Biochemist: Our target is a putative fimbrial protein from Enterobacteriaceae. The site is a run of strands and loops rich in glycine, threonine and other small residues. How does a binder grip a surface with so few large side chains?

The target sequence is: MTTGTCKAIVVNGDGKNVSTIGYGETYKSDLNKKAMPLSIVLSNCSGVTIAEVEAKAGTGGTCSGDNLDGDSYAAGLNTAFEIWGGDADTGVKLSCKTPPAAQKVTITNGAGTYPMTSRIVVANGKSLSDVTAGDVTAPVTFVVTYP

The starting minibinder, 73 residues long, is: MNKNADGVEEFIFEGYLILLFYNFSPKIDSYYGVSVLALDKEGDYKFFKYFKIKDFTEKALKEALKEIKEKLN

Predicted complex (target, then binder):
């Protein structure tokens, strides 16, 4: 009848709410290897059986690279995050510049989940030597729509 | 047609509705993870934990349920 909605949050693998994707102290050896789970958790859904998920650069964020045309999300200190639906390399890359079709989430008992993986990489056009130590974060907005 | 053929199991534990979301990937034609979600009577989210499918054993589930009981009591 009317278009339904859900309450949506983004959590890490232990269920802690996260507002940005971040890593602590970044070591050069972690790039392209260190991956962290994150998930969209939908709850209190009413009037929907399917949700659609997309990712884009959040407020104050950009796609990686000098031309802002990378697949990854710029994270500072010459690093960036790749975001994958499912697992890295085998899932669906939620490209910053060239996003895939909206990802479908089935709603059951008023709830649904969309598990993802973030992986830290060297920013497009930079080298490993350009990366400096420090905490890195990227603003990423997840858009949930209900068809 | 069934691109997202996720499976869901549900049961009641300590007054919470426990949902086990088995996440399927058509790309590898396999489940890759399980999301454990606990909802209270109002449907509010109270607990979440994600497991890669290889790590989701009977023991892992029992430990997650124990965590739900201890954390939410």
């Amino acid at each position: 009848m009317t278009t339904g909605t859900c309450k949506a949050i983004v959590v890490n693998g232990d269920g802690k709410n996260v507002s940005t994707i971040g890593y602590g102290e970044t070591y050069k050896s972690d790039l392209n290897k260190k991956a962290m789970p994150l998930s969209i958790v939908l709850s209190n859904c009413s009037g929907v059986t399917i949700a659609e998920v997309e990712a884009k650069a959040g407020t104050g964020g950009t796609c990686s690279g000098d031309n802002l045309d990378g697949d990854s999300y710029a994270a500072g200190l010459n690093t960036a995050f790749e975001i994958w639906g499912g697992d890295a390399d085998t899932g669906v890359k939620l490209s910053c510049k060239t996003p895939p079709a909206a990802q479908k989430v089935t709603i059951t008992n008023g709830a649904g989940t969309y598990p993802m993986t973030s992986r830290i990489v060297v920013a497009n056009g930079k080298s490993l030597s350009d990366v400096t130590a420090g905490d890195v974060t990227a603003p990423v907005t997840f858009v949930v729509t209900y068809p | 047609m069934n691109k997202n053929a996720d499976g869901v199991e549900e049961f009641i534990f300590e007054g919470y509705l426990i949902l086990l979301f088995y996440n399927f990937s058509p790309k590898i034609d396999s489940y890759y993870g399980v999301s454990v979600l606990a909802l209270d009577k109002e449907g509010d989210y109270k607990f979440f934990k994600y497991f890669k499918i290889k790590d989701f054993t009977e023991k892992a589930l029992k430990e997650a349920l124990k965590e739900i009981k201890e954390k939410l009591n």

Structural biologist: It has to work with small nonpolar patches, short polar groups and the backbone itself. Nothing here is measured in a lab: both the structures and the verdicts are computed. Each step makes one substitution in the reference, meaning the best design so far.

Biochemist: Binder F21, on strand 2, lies against target A111, G112 and T113. Would F21Y outcompete the starting reference?

Structural biologist: No, it is predicted to lose. The tyrosine keeps target G112 and hydrogen-bonds to the T106 backbone, but leaves A111 and T113. The hydroxyl may pull the ring out of position.

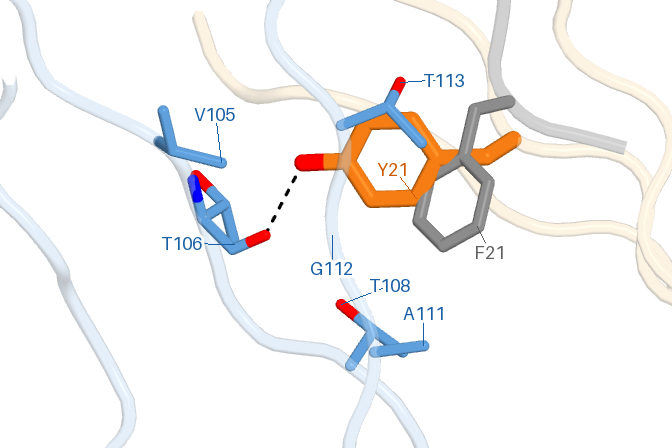
F21Y near target T106, A111, G112 and T113, with the old side chain gray, the new one orange and target residues blue. The close-ups each come from a single predicted structure, whose polar contacts are dashed; only those that persist from model to model count as bonds in the text.

Biochemist: Binder Y32, on strand 3, touches target G86 and P115. Would Y32R make binding worse or better?

Structural biologist: Worse, in the model. Arginine keeps target G86 and hydrogen-bonds to the T90 backbone, but loses P115. A flat ring probably covers this surface better than a flexible, charged chain.

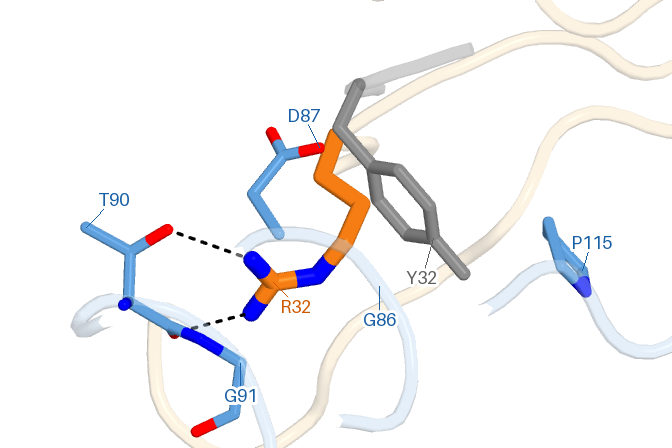
Y32R with target G86, T90 and P115.

Biochemist: Back to binder F21, over target A111 to T113. Does F21A improve recognition?

Structural biologist: No, predicted recognition worsens. Alanine makes no lasting contact with the target, presumably because a methyl group cannot reach it.

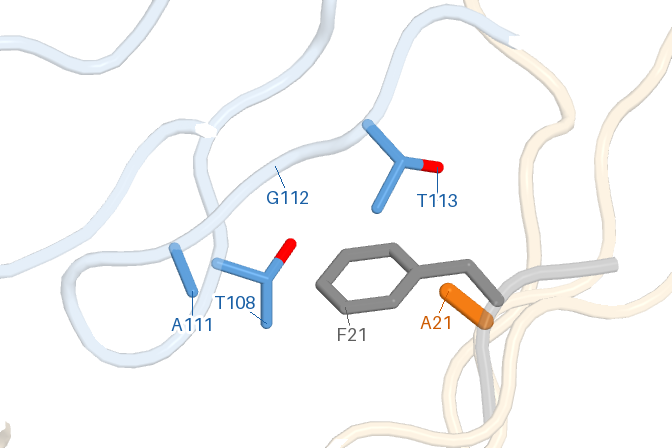
F21A with target A111, G112 and T113.

Biochemist: Binder E10, on strand 1, hydrogen-bonds to target N109. What does E10H do to binding?

Structural biologist: It weakens predicted binding. Histidine only grazes target N109, and binder L17 loses that residue too. Glutamate's reach and carboxylate seem better suited to the asparagine amide.

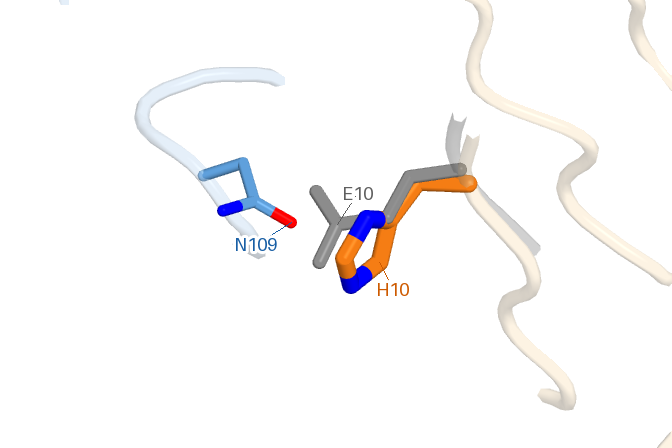
E10H with target N109.

Biochemist: Binder N23, on strand 2, rests against target P115. Explain what N23L does.

Structural biologist: It leaves modelled binding essentially unchanged, so we keep the reference. Leucine still meets target P115, while binder Y32 loses it. A nonpolar group of similar size apparently adds little.

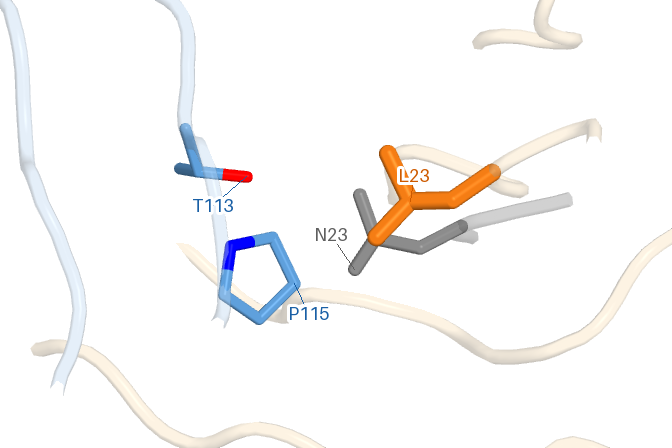
N23L with target T113 and P115.

Biochemist: Binder L39, on strand 3, just brushes target S43, N109 and A111. Is L39Y positive, negative or null for affinity?

Structural biologist: Strongly negative, by prediction. Tyrosine contacts target S43 and A111 and hydrogen-bonds to the L42 backbone. However, binder L17 and L19 lose target N109, and binder S35 loses its hydrogen bond to target T113. Accommodating the phenol may disturb the wider interface.

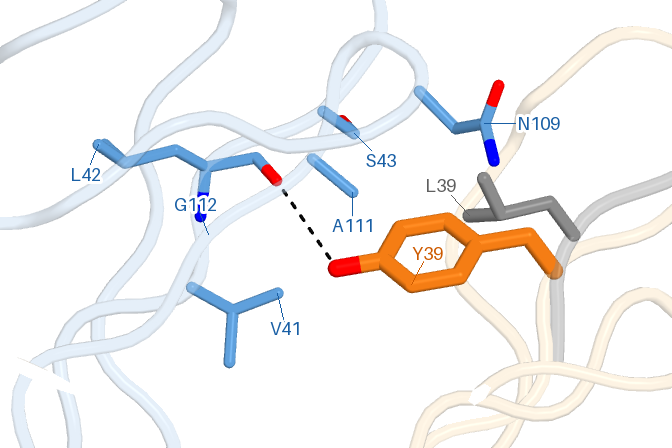
L39Y with target L42, S43, N109 and A111.

Biochemist: Take binder N23 again, beside target P115. Would N23F outcompete the reference?

Structural biologist: Yes, the model expects it to, and it becomes the reference. Phenylalanine spans target T113 and P115, though binder Y32 again loses the proline. Since leucine brings no gain, the ring's breadth probably matters more than hydrophobicity alone.

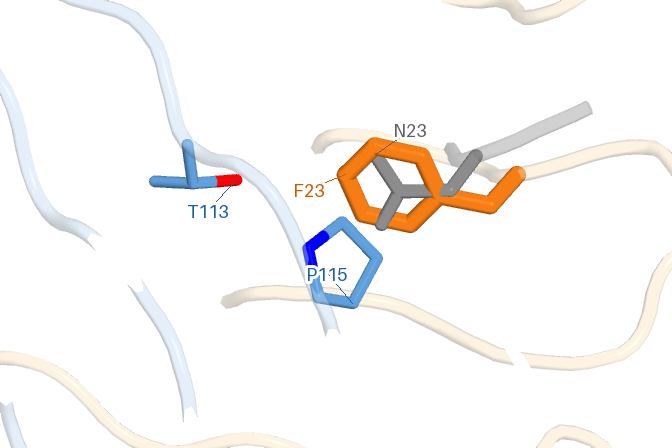
N23F with target T113 and P115.

Biochemist: Binder S25, on strand 2, hardly reaches target T90. Would S25N make binding worse or better?

Structural biologist: Better, as computed, so it is carried forward with N23F. Asparagine hydrogen-bonds to the target T90 backbone, plausibly thanks to its extra length. Binder Y32 regains target P115, while binder K27 gives up its contacts with target D89 and T90.

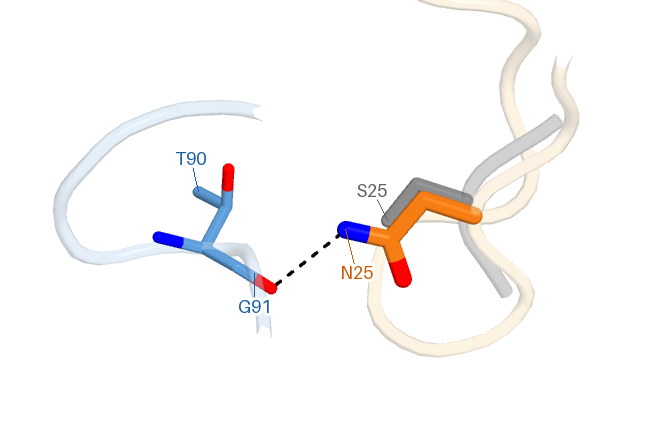
S25N with target T90 and G91.

Biochemist: Binder F21 now sits against target G112 and T113. Does F21M improve recognition?

Structural biologist: No, recognition is predicted to worsen. Methionine keeps both and adds target A111, so its own contacts don't explain the decline. Elsewhere, the backbone of binder G43 loses a hydrogen bond to target N44.

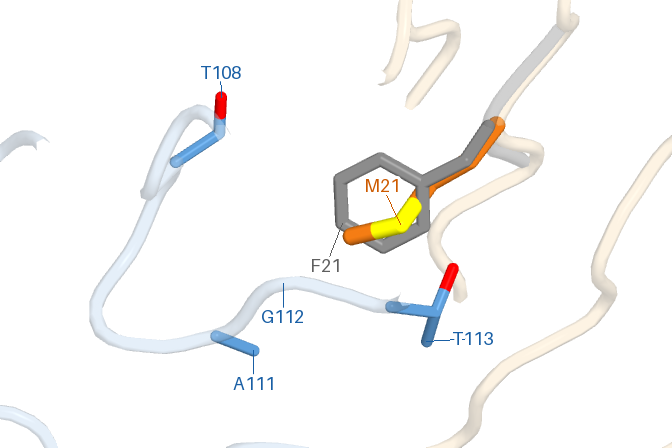
F21M with target A111, G112 and T113.

Biochemist: Binder N25 has that hydrogen bond to the target T90 backbone. What does N25T do?

Structural biologist: It weakens modelled binding. Threonine only skims target T90, binder Y32 loses target D87 and P115, and binder F48 loses a backbone hydrogen bond with target G15. Like serine, threonine looks too short to bridge the gap.

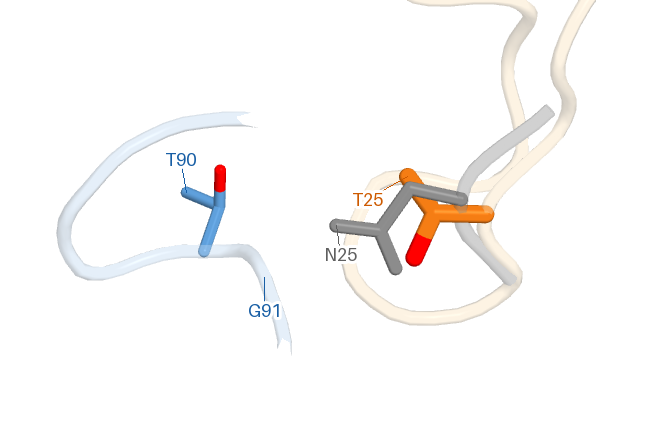
N25T with target T90 and G91.

Biochemist: Binder L39 currently touches target A111. Explain the effect of L39F.

Structural biologist: Predicted binding is about the same, and leucine stays. Phenylalanine also touches target A111. As with tyrosine, binder L17 loses target N109 and binder S35 loses target T113, so those losses alone cannot explain tyrosine's large penalty. Its hydroxyl is a suspect, although the reference has changed in between.

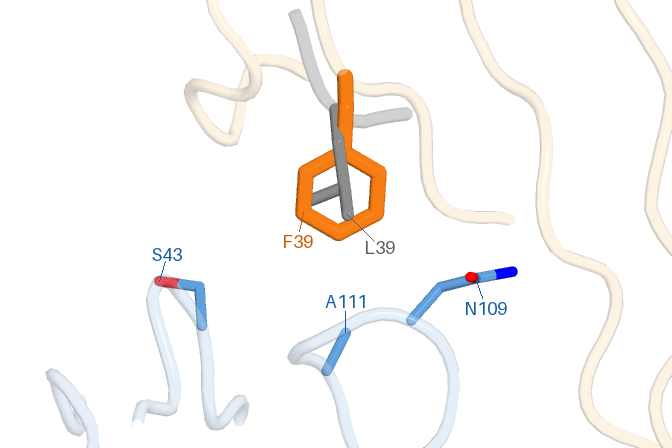
L39F with target S43, N109 and A111.

Biochemist: With binder F21 still against target G112 and T113, how would you rate F21L for affinity?

Structural biologist: Most likely very negative; the predicted drop is large. Leucine retains only target G112, and binder F48 loses its backbone hydrogen bond with target G15. A branched chain may fit this flat patch poorly, though that doesn't tell us why the penalty is so steep.

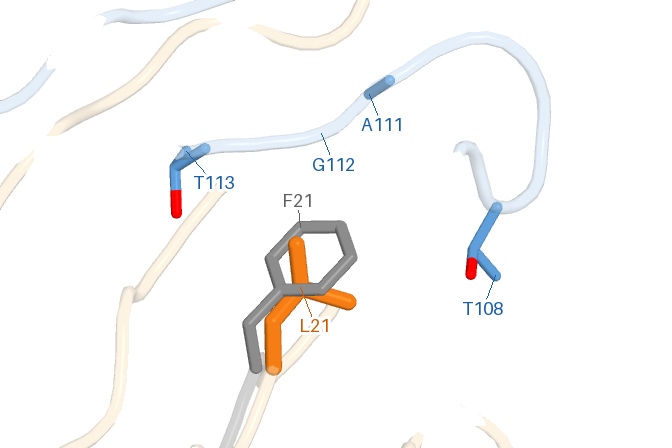
F21L with target G112 and T113.

Biochemist: Binder D44, in a loop, hydrogen-bonds to target N44. Would D44Y outcompete the reference?

Structural biologist: Plausibly not; they look evenly matched in the model, so aspartate stays. Tyrosine also hydrogen-bonds to target N44 and leans against it. The negative charge appears dispensable.

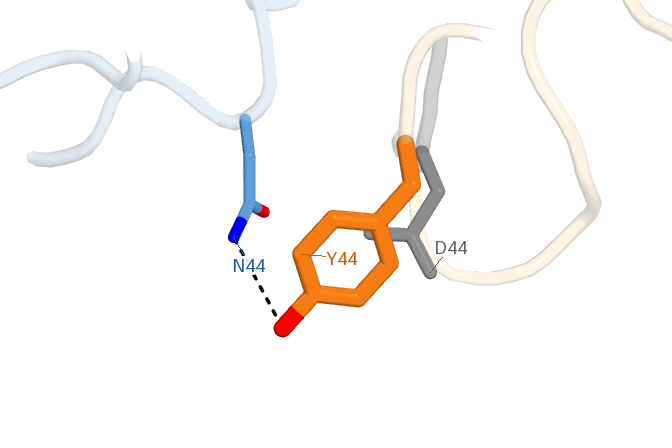
D44Y with target N44.

Biochemist: Binder L17, on strand 2, contacts target N109. Would L17M be worse or better for binding?

Structural biologist: Neither, by prediction, and we keep leucine. Methionine scarcely meets target N109, which suggests that this contact contributes little.

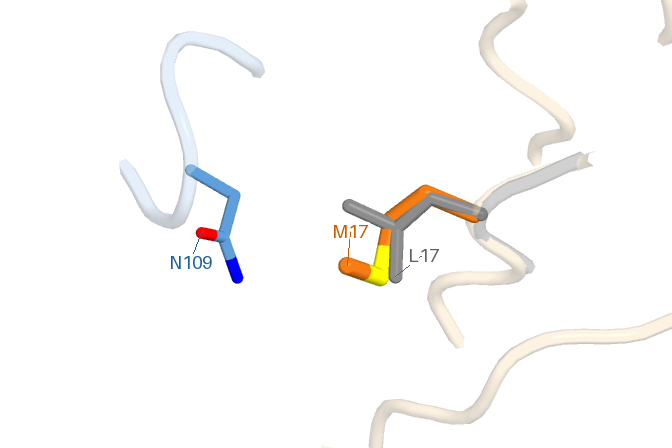
L17M with target N109.

Biochemist: Binder Y45, in a loop, lies against target I9 and V41 and hydrogen-bonds to the G15 backbone. Does Y45L improve recognition?

Structural biologist: Yes, predicted recognition improves, and Y45L joins the reference. Leucine keeps only target V41, so its own contacts don't account for the gain. Binder F21 shifts from target T113 to T108, and binder L37 picks up T113. Perhaps the smaller side chain lets the strands settle more comfortably.

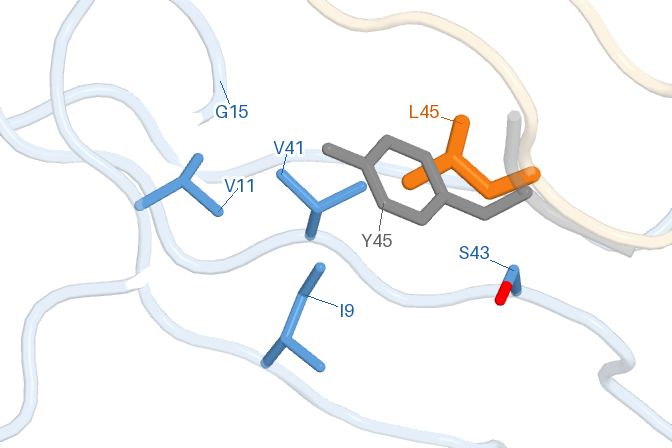
Y45L with target I9, G15 and V41.

Biochemist: Binder F21 now touches target T108 and G112. What does F21M do in this setting?

Structural biologist: Nothing notable; computed binding holds steady, and phenylalanine stays. Methionine touches target A111, G112 and T113, just as it does when it loses to the earlier reference. The references differ only by Y45L, so a substitution's cost can evidently depend on another position.

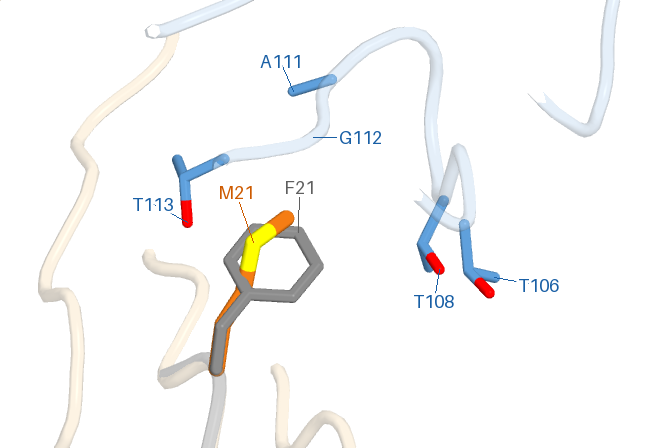
F21M with target T108, A111, G112 and T113.

Biochemist: Binder F48, on strand 4, nestles among target V11, G15, S39, V41 and T113. Explain what F48W does.

Structural biologist: It impairs predicted binding. Tryptophan keeps target V11, S39 and V41 but loses G15 and T113, and binder Y50 loses a backbone hydrogen bond with target G13. The larger indole probably pushes strand 4 out of place.

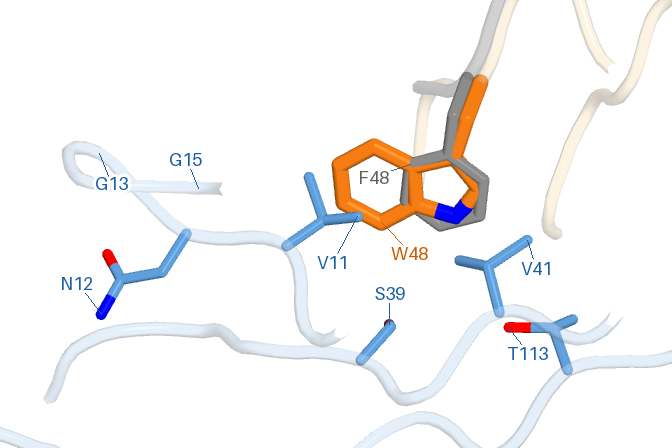
F48W with target V11, G13, G15, S39, V41 and T113.

Biochemist: Binder K49, also on strand 4, makes only glancing contact with target G13 and D14. Is K49H positive, negative or null?

Structural biologist: Null, most likely, going by the prediction, so lysine stays. Histidine hydrogen-bonds to the target G13 backbone and rests against D14, but binder L37 and F48 lose target T113. The gains and losses may cancel.

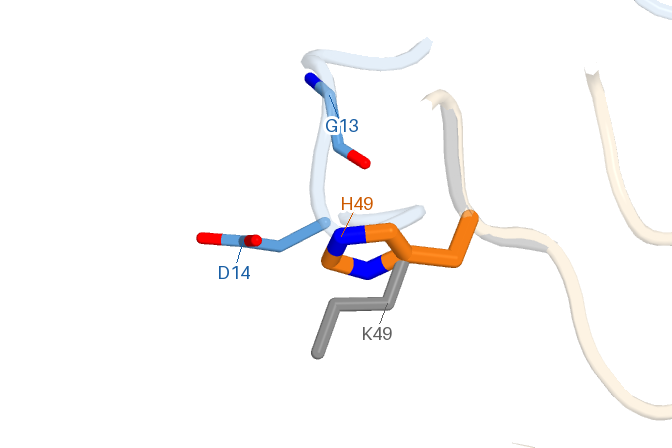
K49H with target G13 and D14.

Biochemist: Which design is best overall?

Structural biologist: The one carrying N23F+S25N+Y45L. It is predicted to bind far better than the start, and the model is confident in its interface.

Its sequence is: MNKNADGVEEFIFEGYLILLFYFFNPKIDSYYGVSVLALDKEGDLKFFKYFKIKDFTEKALKEALKEIKEKLN

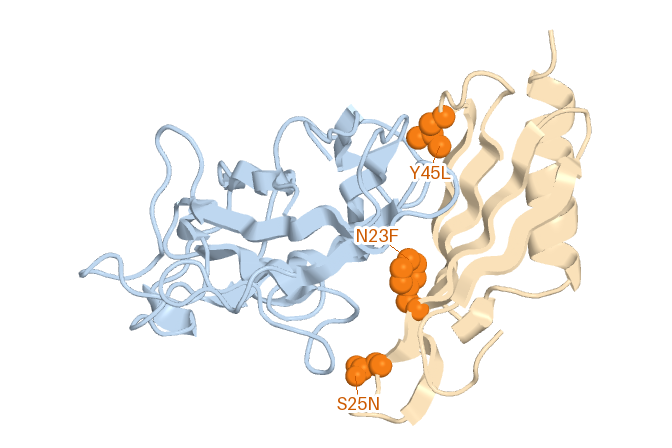
The final complex, with the target pale blue, the binder pale orange and the side chains of N23F+S25N+Y45L as orange spheres.

Biochemist: So what does this target want from a binder?

Structural biologist: The predictions favor flat rings over its small residues. That means binder F21 over target T108 and G112, binder F23 across target T113 and P115, binder Y32 by target G86 and D87, and binder F48 among target V11, V41 and T113. At binder position 45, they prefer leucine to tyrosine beside target V41.

They also favor polar groups with enough reach: binder E10 to target N109, and binder N25 to the target T90 backbone. Binder S35 hydrogen-bonds to target T113 and binder K52 forms a salt bridge with target D87, but neither is tested by substitution. Binder positions 17, 44 and 49 tolerate the alternatives tried.

On the binder, the predictions argue most strongly against leucine at 21 and tyrosine at 39. They also disfavor alanine or tyrosine at 21, histidine at 10, serine or threonine at 25, arginine at 32 and tryptophan at 48, while methionine at 21 is at best neutral. A new hydrogen bond is no guarantee of a predicted gain, because the surrounding contacts can shift with it.